# Designing a minibinder for a Ufm1-specific protease

Target, a Ufm1-specific protease from Ecdysozoa (possibly one domain of it): MQDGIDDNGWGCAYRSFQTIWSWFILNGYTEKPVPTHREIQQTLVDIGDKQAKFVGSRQWIGSTEISFVLNELLKKTVLFSFPELECRFIATNSGAEVVERARELQRHFETVGTPVMIGGNMLAHTILGVDFNENSGETKFLILDPHYTGSEDIKTIVSKGWCAWKPSTFWSTAHFYNMVLPQPPSNAI

Starting binder, 64 residues: SARRRRELMLQVAPLADRASFGSEDDNPAIVAGARELLESQSDDDDDLDDEIRNRLESLVERFQ

Co-folded model of the target and the binder:
């Protein structure tokens, strides 16, 4: 980790935001650099979502904060001109329901393609892909290593070993999960 | 009503975040928030999405 922050236990969703932002850079939506944890916190304070003491704290963020920061920071880019970024939210009662939503996630990765933050059991993960086998019903999830801090494309991240395919049992059946799926407009072809 | 569904999901998402990232100290706020939304959506004029209703009811049941 090269940004100088030890975020173990609280920073997973900040790292997931940074991965999502890197996707926006690589896909031509913005040239603004990946924000730091502190810059993400400052944005939430600037828009009135958090009090000033939030900046520099070890407080977690969730799916709503990710959507707020994405919206605020993208408004100021010359490459991305629309009134508001839409985000989808998928709340599930358990890991079993995360698996039941796999077709919806697969469709997301096949069309929009943004990384997805999933939170549950006091942890955040970044889903980069879903592999649903229509014949067996088996589902695997491509999960980014929480220590990855780069801004490379998904194929490079996979080839360098920073992510792994996880089985459906990776998700706990005992915990509630929430997902945020950024929905930028598609590029015209 | 995709607009109405989106607006309601923005109210549900903070509760789902607390359920996902919070501690047991957050449980009363989760339950209270979920109950408030369920009560506000019980009139005859609303087509409350079944998924949203089930989510809110699950939040109450699991975090009370």
């Amino acid at each position: 980790m090269q940004d100088g922050i030890d975020d173990n236990g609280w920073g997973c969703a900040y790292r997931s935001f940074q991965t999502i932002w890197s996707w926006f850079i690589l896909n031509g939506y913005t040239e603004k650099p990946v924000p730091t944890h502190r810059e993400i916190q400052q944005t939430l304070v600037d828009i009135g979502d958090k009090q000033a003491k939030f900046v520099g704290s070890r407080q977690w963020i969730g799916s709503t904060e990710i959507s707020f920061v994405l919206n605020e920071l993208l408004k100021k880019t010359v490459l991305f001109s629309f009134p508001e970024l839409e985000c989808r939210f998928i709340a599930t009662n358990s890991g079993a329901e995360v698996v039941e939503r796999a077709r919806e996630l697969q469709r997301h990765f096949e069309t929009v393609g943004t990384p997805v933050m999933i939170g549950g059991n006091m942890l955040a993960h970044t889903i980069l892909g879903v592999d649903f086998n229509e014949n067996s019903g088996e589902t695997k999830f491509l999960i980014l290593d929480p220590h990855y801090t780069g801004s490379e494309d998904i194929k490079t991240i996979v080839s360098k070993g920073w992510c792994a395919w996880k089985p459906s049992t990776f998700w706990s059946t005992a915990h509630f999960y929430n997902m945020v799926l950024p929905q930028p407009p598609s590029n015209a072809i | 009503s995709a607009r109405r569904r989106r607006e309601l999901m923005l109210q549900v998402a903070p509760l789902a975040d607390r359920a996902s990232f919070g501690s047991e100290d957050d449980n009363p706020a989760i339950v209270a928030g979920a109950r408030e939304l369920l009560e506000s959506q019980s009139d005859d004029d609303d087509d409350l999405d079944d998924e949203i209703r089930n989510r809110l009811e699950s939040l109450v049941e699991r975090f009370q």

The binder's first helix runs from the target's Phe89 past Thr64 to a patch formed by Trp60, Gly119 and Met122. Its third helix lies beside the target's Ala91, Asn93 and Phe176. Every structure and every change in binding described here is computed, and none is measured. Each step mutates the incumbent, the best design so far, and is compared with it.

## 1. L59A

Binder Leu59, in the third helix, rests against target Phe176. What does L59A do?

Result: The mutation is computed to be strongly unfavorable, with no reliable pose. Alanine is probably too short to cover the aromatic ring. The starting design remains the incumbent.

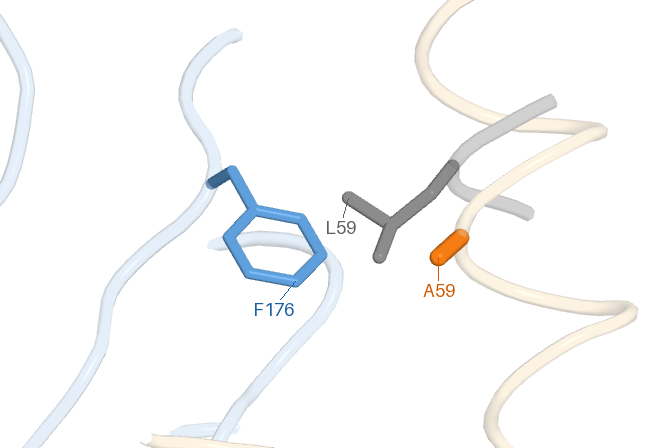
L59A overlaid on the incumbent's pose near Phe176, with the old side chain gray, the new one orange and target residues blue. Dashes in these pictures mark polar contacts in a single prediction; some don't hold up in repeat predictions, and the text doesn't count them.

## 2. R18Q

Binder Arg18, in the first helix, only grazes target Trp60. How does R18Q fare?

Result: It is computed to be highly unfavorable and is dropped. No dependable pose emerges, which so faint a contact does not explain.

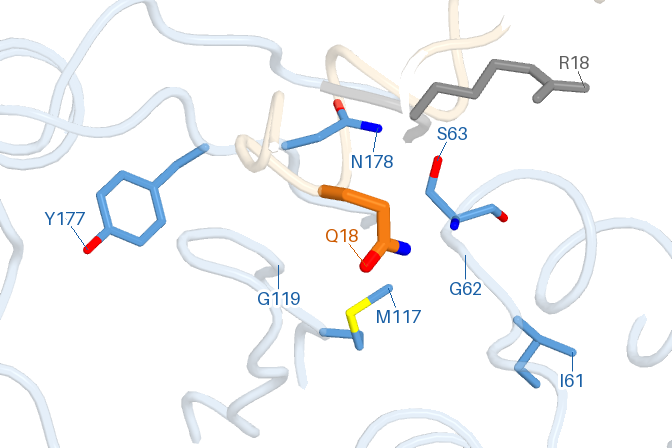
R18Q overlaid on the incumbent's pose, with target Ile61, Gly62 and Ser63.

## 3. A16Q, S20A and F21I

In the first helix, Ala16 touches target Phe176 and Asn178, Ser20 hydrogen-bonds to the backbone of Gly119 and Asn178, and Phe21 contacts Trp60, Gly62, Met117, Gly119 and Ala124. What follows from A16Q, S20A and F21I?

Result: The set is computed to be strongly unfavorable and is discarded. Gln16 additionally reaches target Ala91, but Ala20 has no hydroxyl to bond with, and Ile21 gains Met122 while losing Gly62, Met117 and Ala124. Isoleucine may fill the ring's space poorly, though no mutation is isolated.

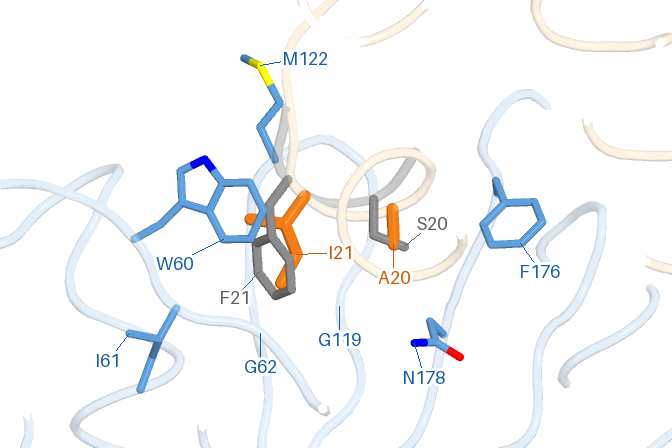
F21I and S20A among target Trp60, Gly119, Met122 and Asn178.

## 4. L59K

Binder Leu59 still sits on target Phe176. What happens with L59K?

Result: This is computed to be very unfavorable, with no trustworthy pose, so leucine stays. Lysine has length but carries a charge. Together with alanine, it suggests that the position needs nonpolar bulk.

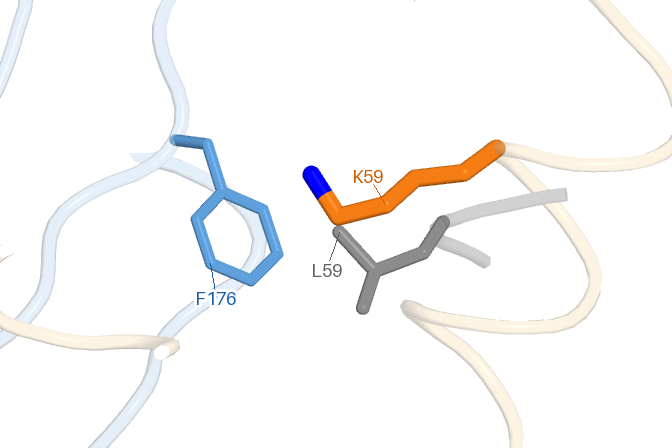
L59K overlaid on the incumbent's pose beside target Phe176.

## 5. S20V, S58G and F63L

Binder Ser20 bonds to the target backbone at Gly119 and Asn178. In the third helix, Ser58 hydrogen-bonds to target Asn93, and Phe63 brushes Phe176. How do S20V, S58G and F63L compare?

Result: The trio is computed to be favorable and becomes the incumbent. Val20 nestles against target Gly119, Gly120 and Phe176, keeping a backbone bond to Met122. Leu63 settles onto Phe176, while Gly58 gives up the bond to Asn93. Added nonpolar contact around Phe176 may outweigh the lost hydrogen bonds, but the credit cannot be divided.

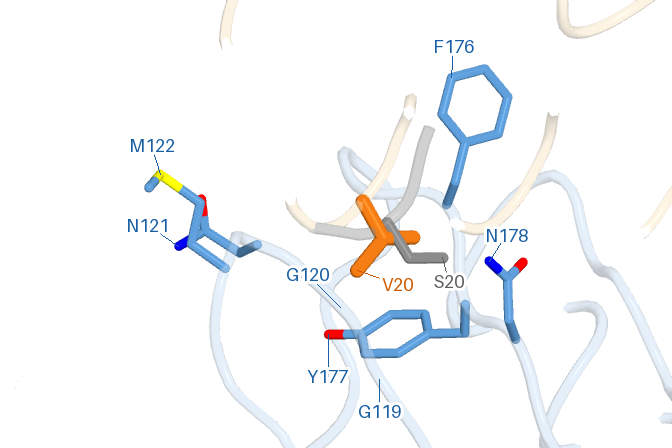
S20V with target Gly119, Gly120, Met122 and Phe176.

## 6. P14A and D17N

In the first helix, Pro14 touches target Thr64, and Asp17 hydrogen-bonds to Ser63, Thr64 and Asn178. What comes of P14A with D17N?

Result: The pair is computed to be strongly unfavorable and is not kept. The binder adopts a different pose, with Ala14 on target Ile154 and Ile157, and Asn17 on Leu144 and Tyr148. Aspartate accepts hydrogen bonds through both oxygens, so an amide may disrupt that network, although Ala14 could also contribute.

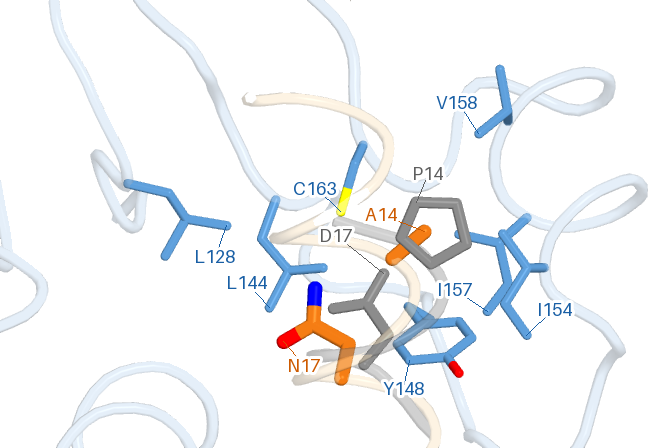
D17N and P14A with the two binders superimposed, near target Leu144, Tyr148, Ile154 and Ile157.

## 7. A16Y, G22I and R62T

Binder Ala16 now makes a backbone hydrogen bond with target Asn178, and loop residue Gly22 skims Trp60. Arg62, in the third helix, bonds to the backbone of target Asn93 and Ala174 and lies on Phe176. What do A16Y, G22I and R62T bring?

Result: They are computed to be very unfavorable, giving no reliable pose, and the incumbent stands. Threonine probably cannot span arginine's contacts, and either larger residue could crowd the interface.

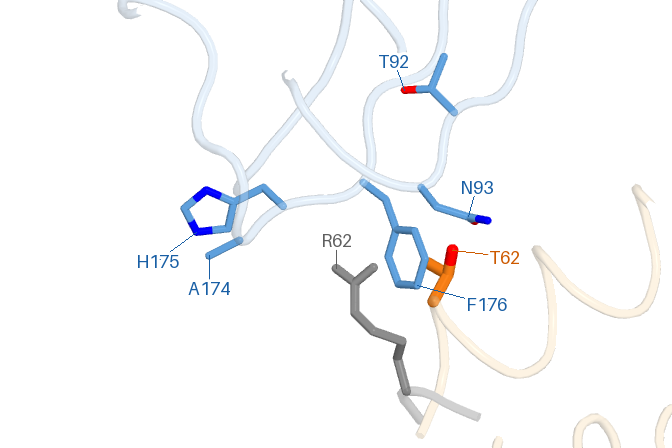
R62T overlaid on the incumbent's pose, with target Asn93, Ala174 and Phe176.

## 8. R6H, D17E and R62K

Binder Arg6, early in the first helix, forms a salt bridge with target Glu86. Asp17 bonds to target Ser63, Thr64 and Asn178, and Arg62 to Asn93 and Ala174. What is the effect of R6H, D17E and R62K?

Result: The combination is computed to be strongly unfavorable and is dropped, with its pose uncertain. Charge is preserved at 17 and 62, so exact geometry may matter there, but histidine may also forfeit the salt bridge.

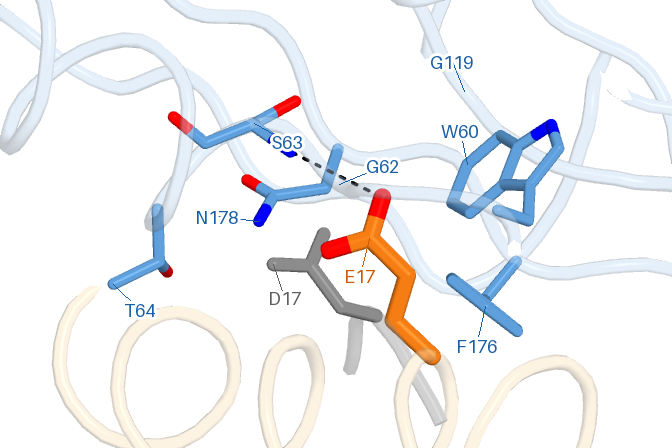
D17E with target Ser63, Thr64 and Asn178.

## 9. V20S, F21W and R55I

Binder Val20 contacts target Gly119, Gly120 and Phe176, while Phe21 fills the patch between Trp60 and Ala124. Arg55, in the third helix, lies on target Ala91 and Thr92. Where do V20S, F21W and R55I lead?

Result: The change is computed to be about neutral, and the incumbent stays. Ser20 bonds to target Gly119, Trp21 keeps most of the patch and adds Leu123, and Ile55 extends to Asn93 and Phe176. Gains and losses may cancel.

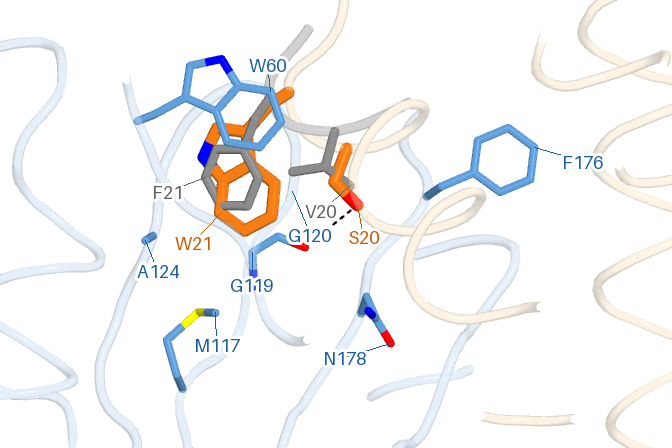
F21W and V20S with target Trp60, Gly119, Ala124 and Phe176.

## 10. V20S, F21Y and R55E

Binder Val20 and Phe21 still flank target Gly119, and Arg55 rests on Ala91 and Thr92. What about V20S, F21Y and R55E?

Result: This version is computed to be highly unfavorable, lacks a dependable pose and is discarded. Step 9 also has Ser20, so suspicion falls on the others. Tyr21 may bury a hydroxyl, or Glu55 may repel target Glu97.

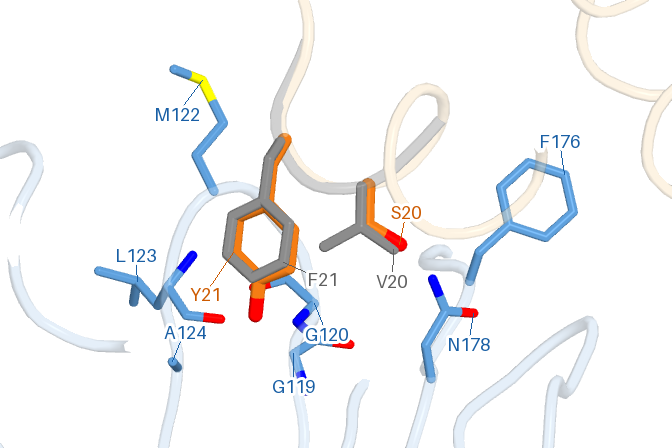
F21Y and V20S overlaid on the incumbent's pose, with target Gly119, Met122 and Ala124.

## 11. P14R

Binder Pro14 sits within the first helix, against target Thr64. What does P14R change?

Result: The mutation is computed to be favorable and joins the incumbent. Arg14 forms salt bridges with target Asp49 and Glu65 and touches Phe68, despite nearby Lys50. Binder Leu10 gains target Thr64 and Phe68. Charge pairing may help, as may removing a proline, which strains helices.

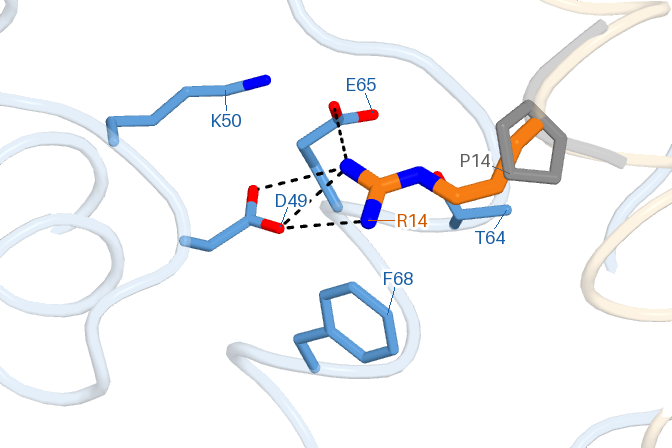
P14R with target Asp49, Lys50, Glu65 and Phe68.

## 12. R4E and R55V

Binder Arg4, in the first helix, has no lasting target contact. Arg55 now bonds to the backbone of target Ala91, touches Thr92 and pairs with Glu97. How do R4E and R55V fare?

Result: Together they are computed to be favorable, and both are carried forward. Glu4 stays clear of the target, and Val55 touches only Ala91. Binder Asn54 gains hydrogen bonds to target Asn93 and Glu97, and Met9 regains contact with Phe89. A compact residue at 55 may let the helix settle, though Glu4 could act indirectly.

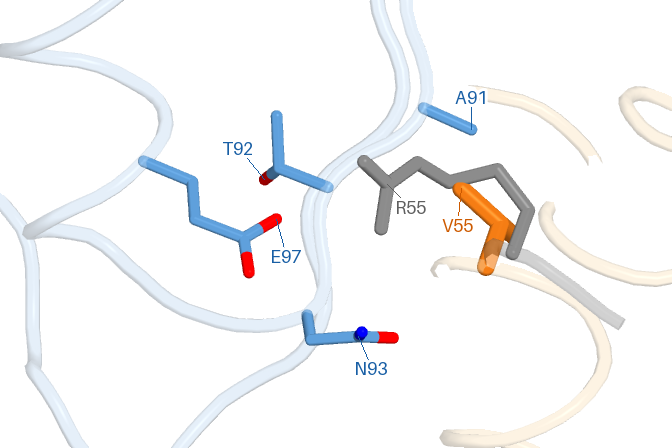
R55V with target Ala91, Thr92, Asn93 and Glu97.

## 13. M9Y, G22L and R62V

Binder Met9 lies on target Phe89, and Gly22 grazes Trp60 and Met122. Arg62 bonds to target Asn93 and Ala174 and covers Phe176. What follows from M9Y, G22L and R62V?

Result: The set is computed to be strongly unfavorable and is not kept. Tyr9 adds a bond to the backbone of target Phe89, and Leu22 contacts Trp60. Val62 merely touches Asn93, and binder Asn54 loses bonds to Asn93 and Glu97. Losing Arg62, as in steps 7 and 8, is a plausible cause.

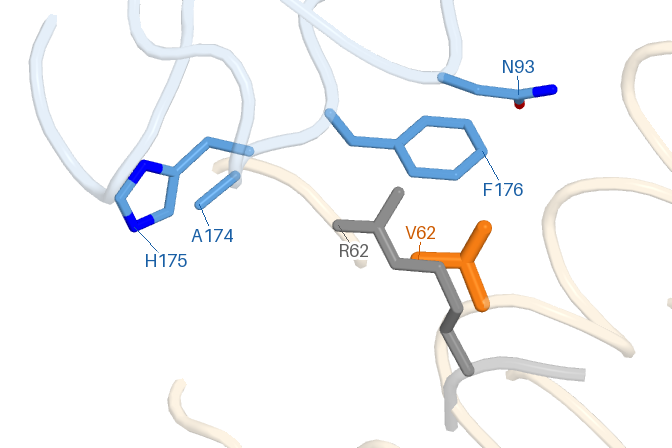
R62V with target Asn93, Ala174 and Phe176.

## 14. L10V, R14Q and V55A

Binder Leu10 contacts target Thr64, Phe68 and Phe89, Arg14 pairs with Asp49 and Glu65, and Val55 touches Ala91. What do L10V, R14Q and V55A do?

Result: They are computed to be roughly neutral, leaving the incumbent in place. Val10 keeps only target Phe89, Gln14 keeps only Thr64, and Ala55 brushes Ala91 and Asn93. The salt bridges thus seem dispensable here, so the gain in step 11 may owe much to removing proline.

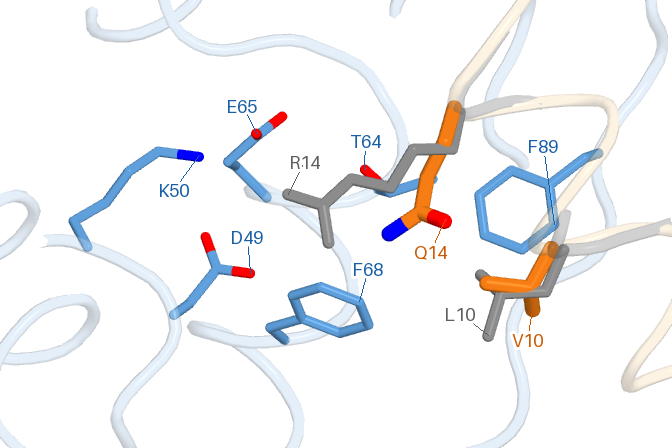
R14Q and L10V with target Asp49, Thr64, Glu65, Phe68 and Phe89.

## 15. S23G, D25E and N54S

Binder Ser23, in a loop, and Asp25, in the second helix, make no persistent target contact. Asn54, in the third helix, bonds to target Asn93 and Glu97. How do S23G, D25E and N54S compare?

Result: The change is computed to be essentially neutral and is not adopted. Gly23 and Glu25 remain uninvolved, and Ser54 holds target Asn93 but loses Glu97, suggesting that this bond matters little.

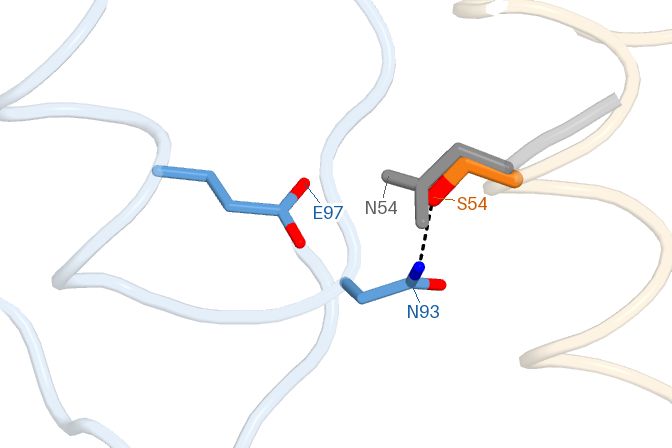
N54S with target Asn93 and Glu97.

## What this target wants from a binder

The best design comes from step 12 and carries R4E, P14R, S20V, R55V, S58G and F63L. Its modelled interface is confident, and its predicted binding is far more favorable than at the start.

Final binder: SARERRELMLQVARLADRAVFGSEDDNPAIVAGARELLESQSDDDDDLDDEIRNVLEGLVERLQ

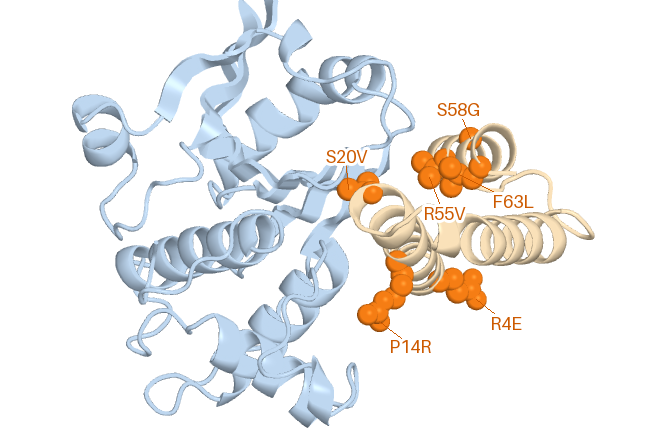
The final complex, with the target pale blue, the binder pale orange and side chains that differ from the start as orange spheres.

The predictions favor nonpolar cover for target Phe176, from binder Leu59 together with Val20 and Leu63. They favor Asp17 facing target Ser63, Thr64 and Asn178, phenylalanine or perhaps tryptophan at 21 beside Trp60, and Arg62 reaching the backbone of Asn93 and Ala174. The evidence for 17, 20, 21, 62 and 63 comes only from combined mutations.

At binder position 14, arginine is favored over proline, and glutamine appears tolerated. Position 55 accepts nonpolar side chains beside target Ala91, while 10 and 54 seem to allow smaller residues.

The predictions argue against alanine or lysine at 59 and glutamine at 18. With less certainty, they also discourage replacing Asp17 or Arg62, adding bulk at 16 or 22, and placing isoleucine or tyrosine at 21 or glutamate at 55.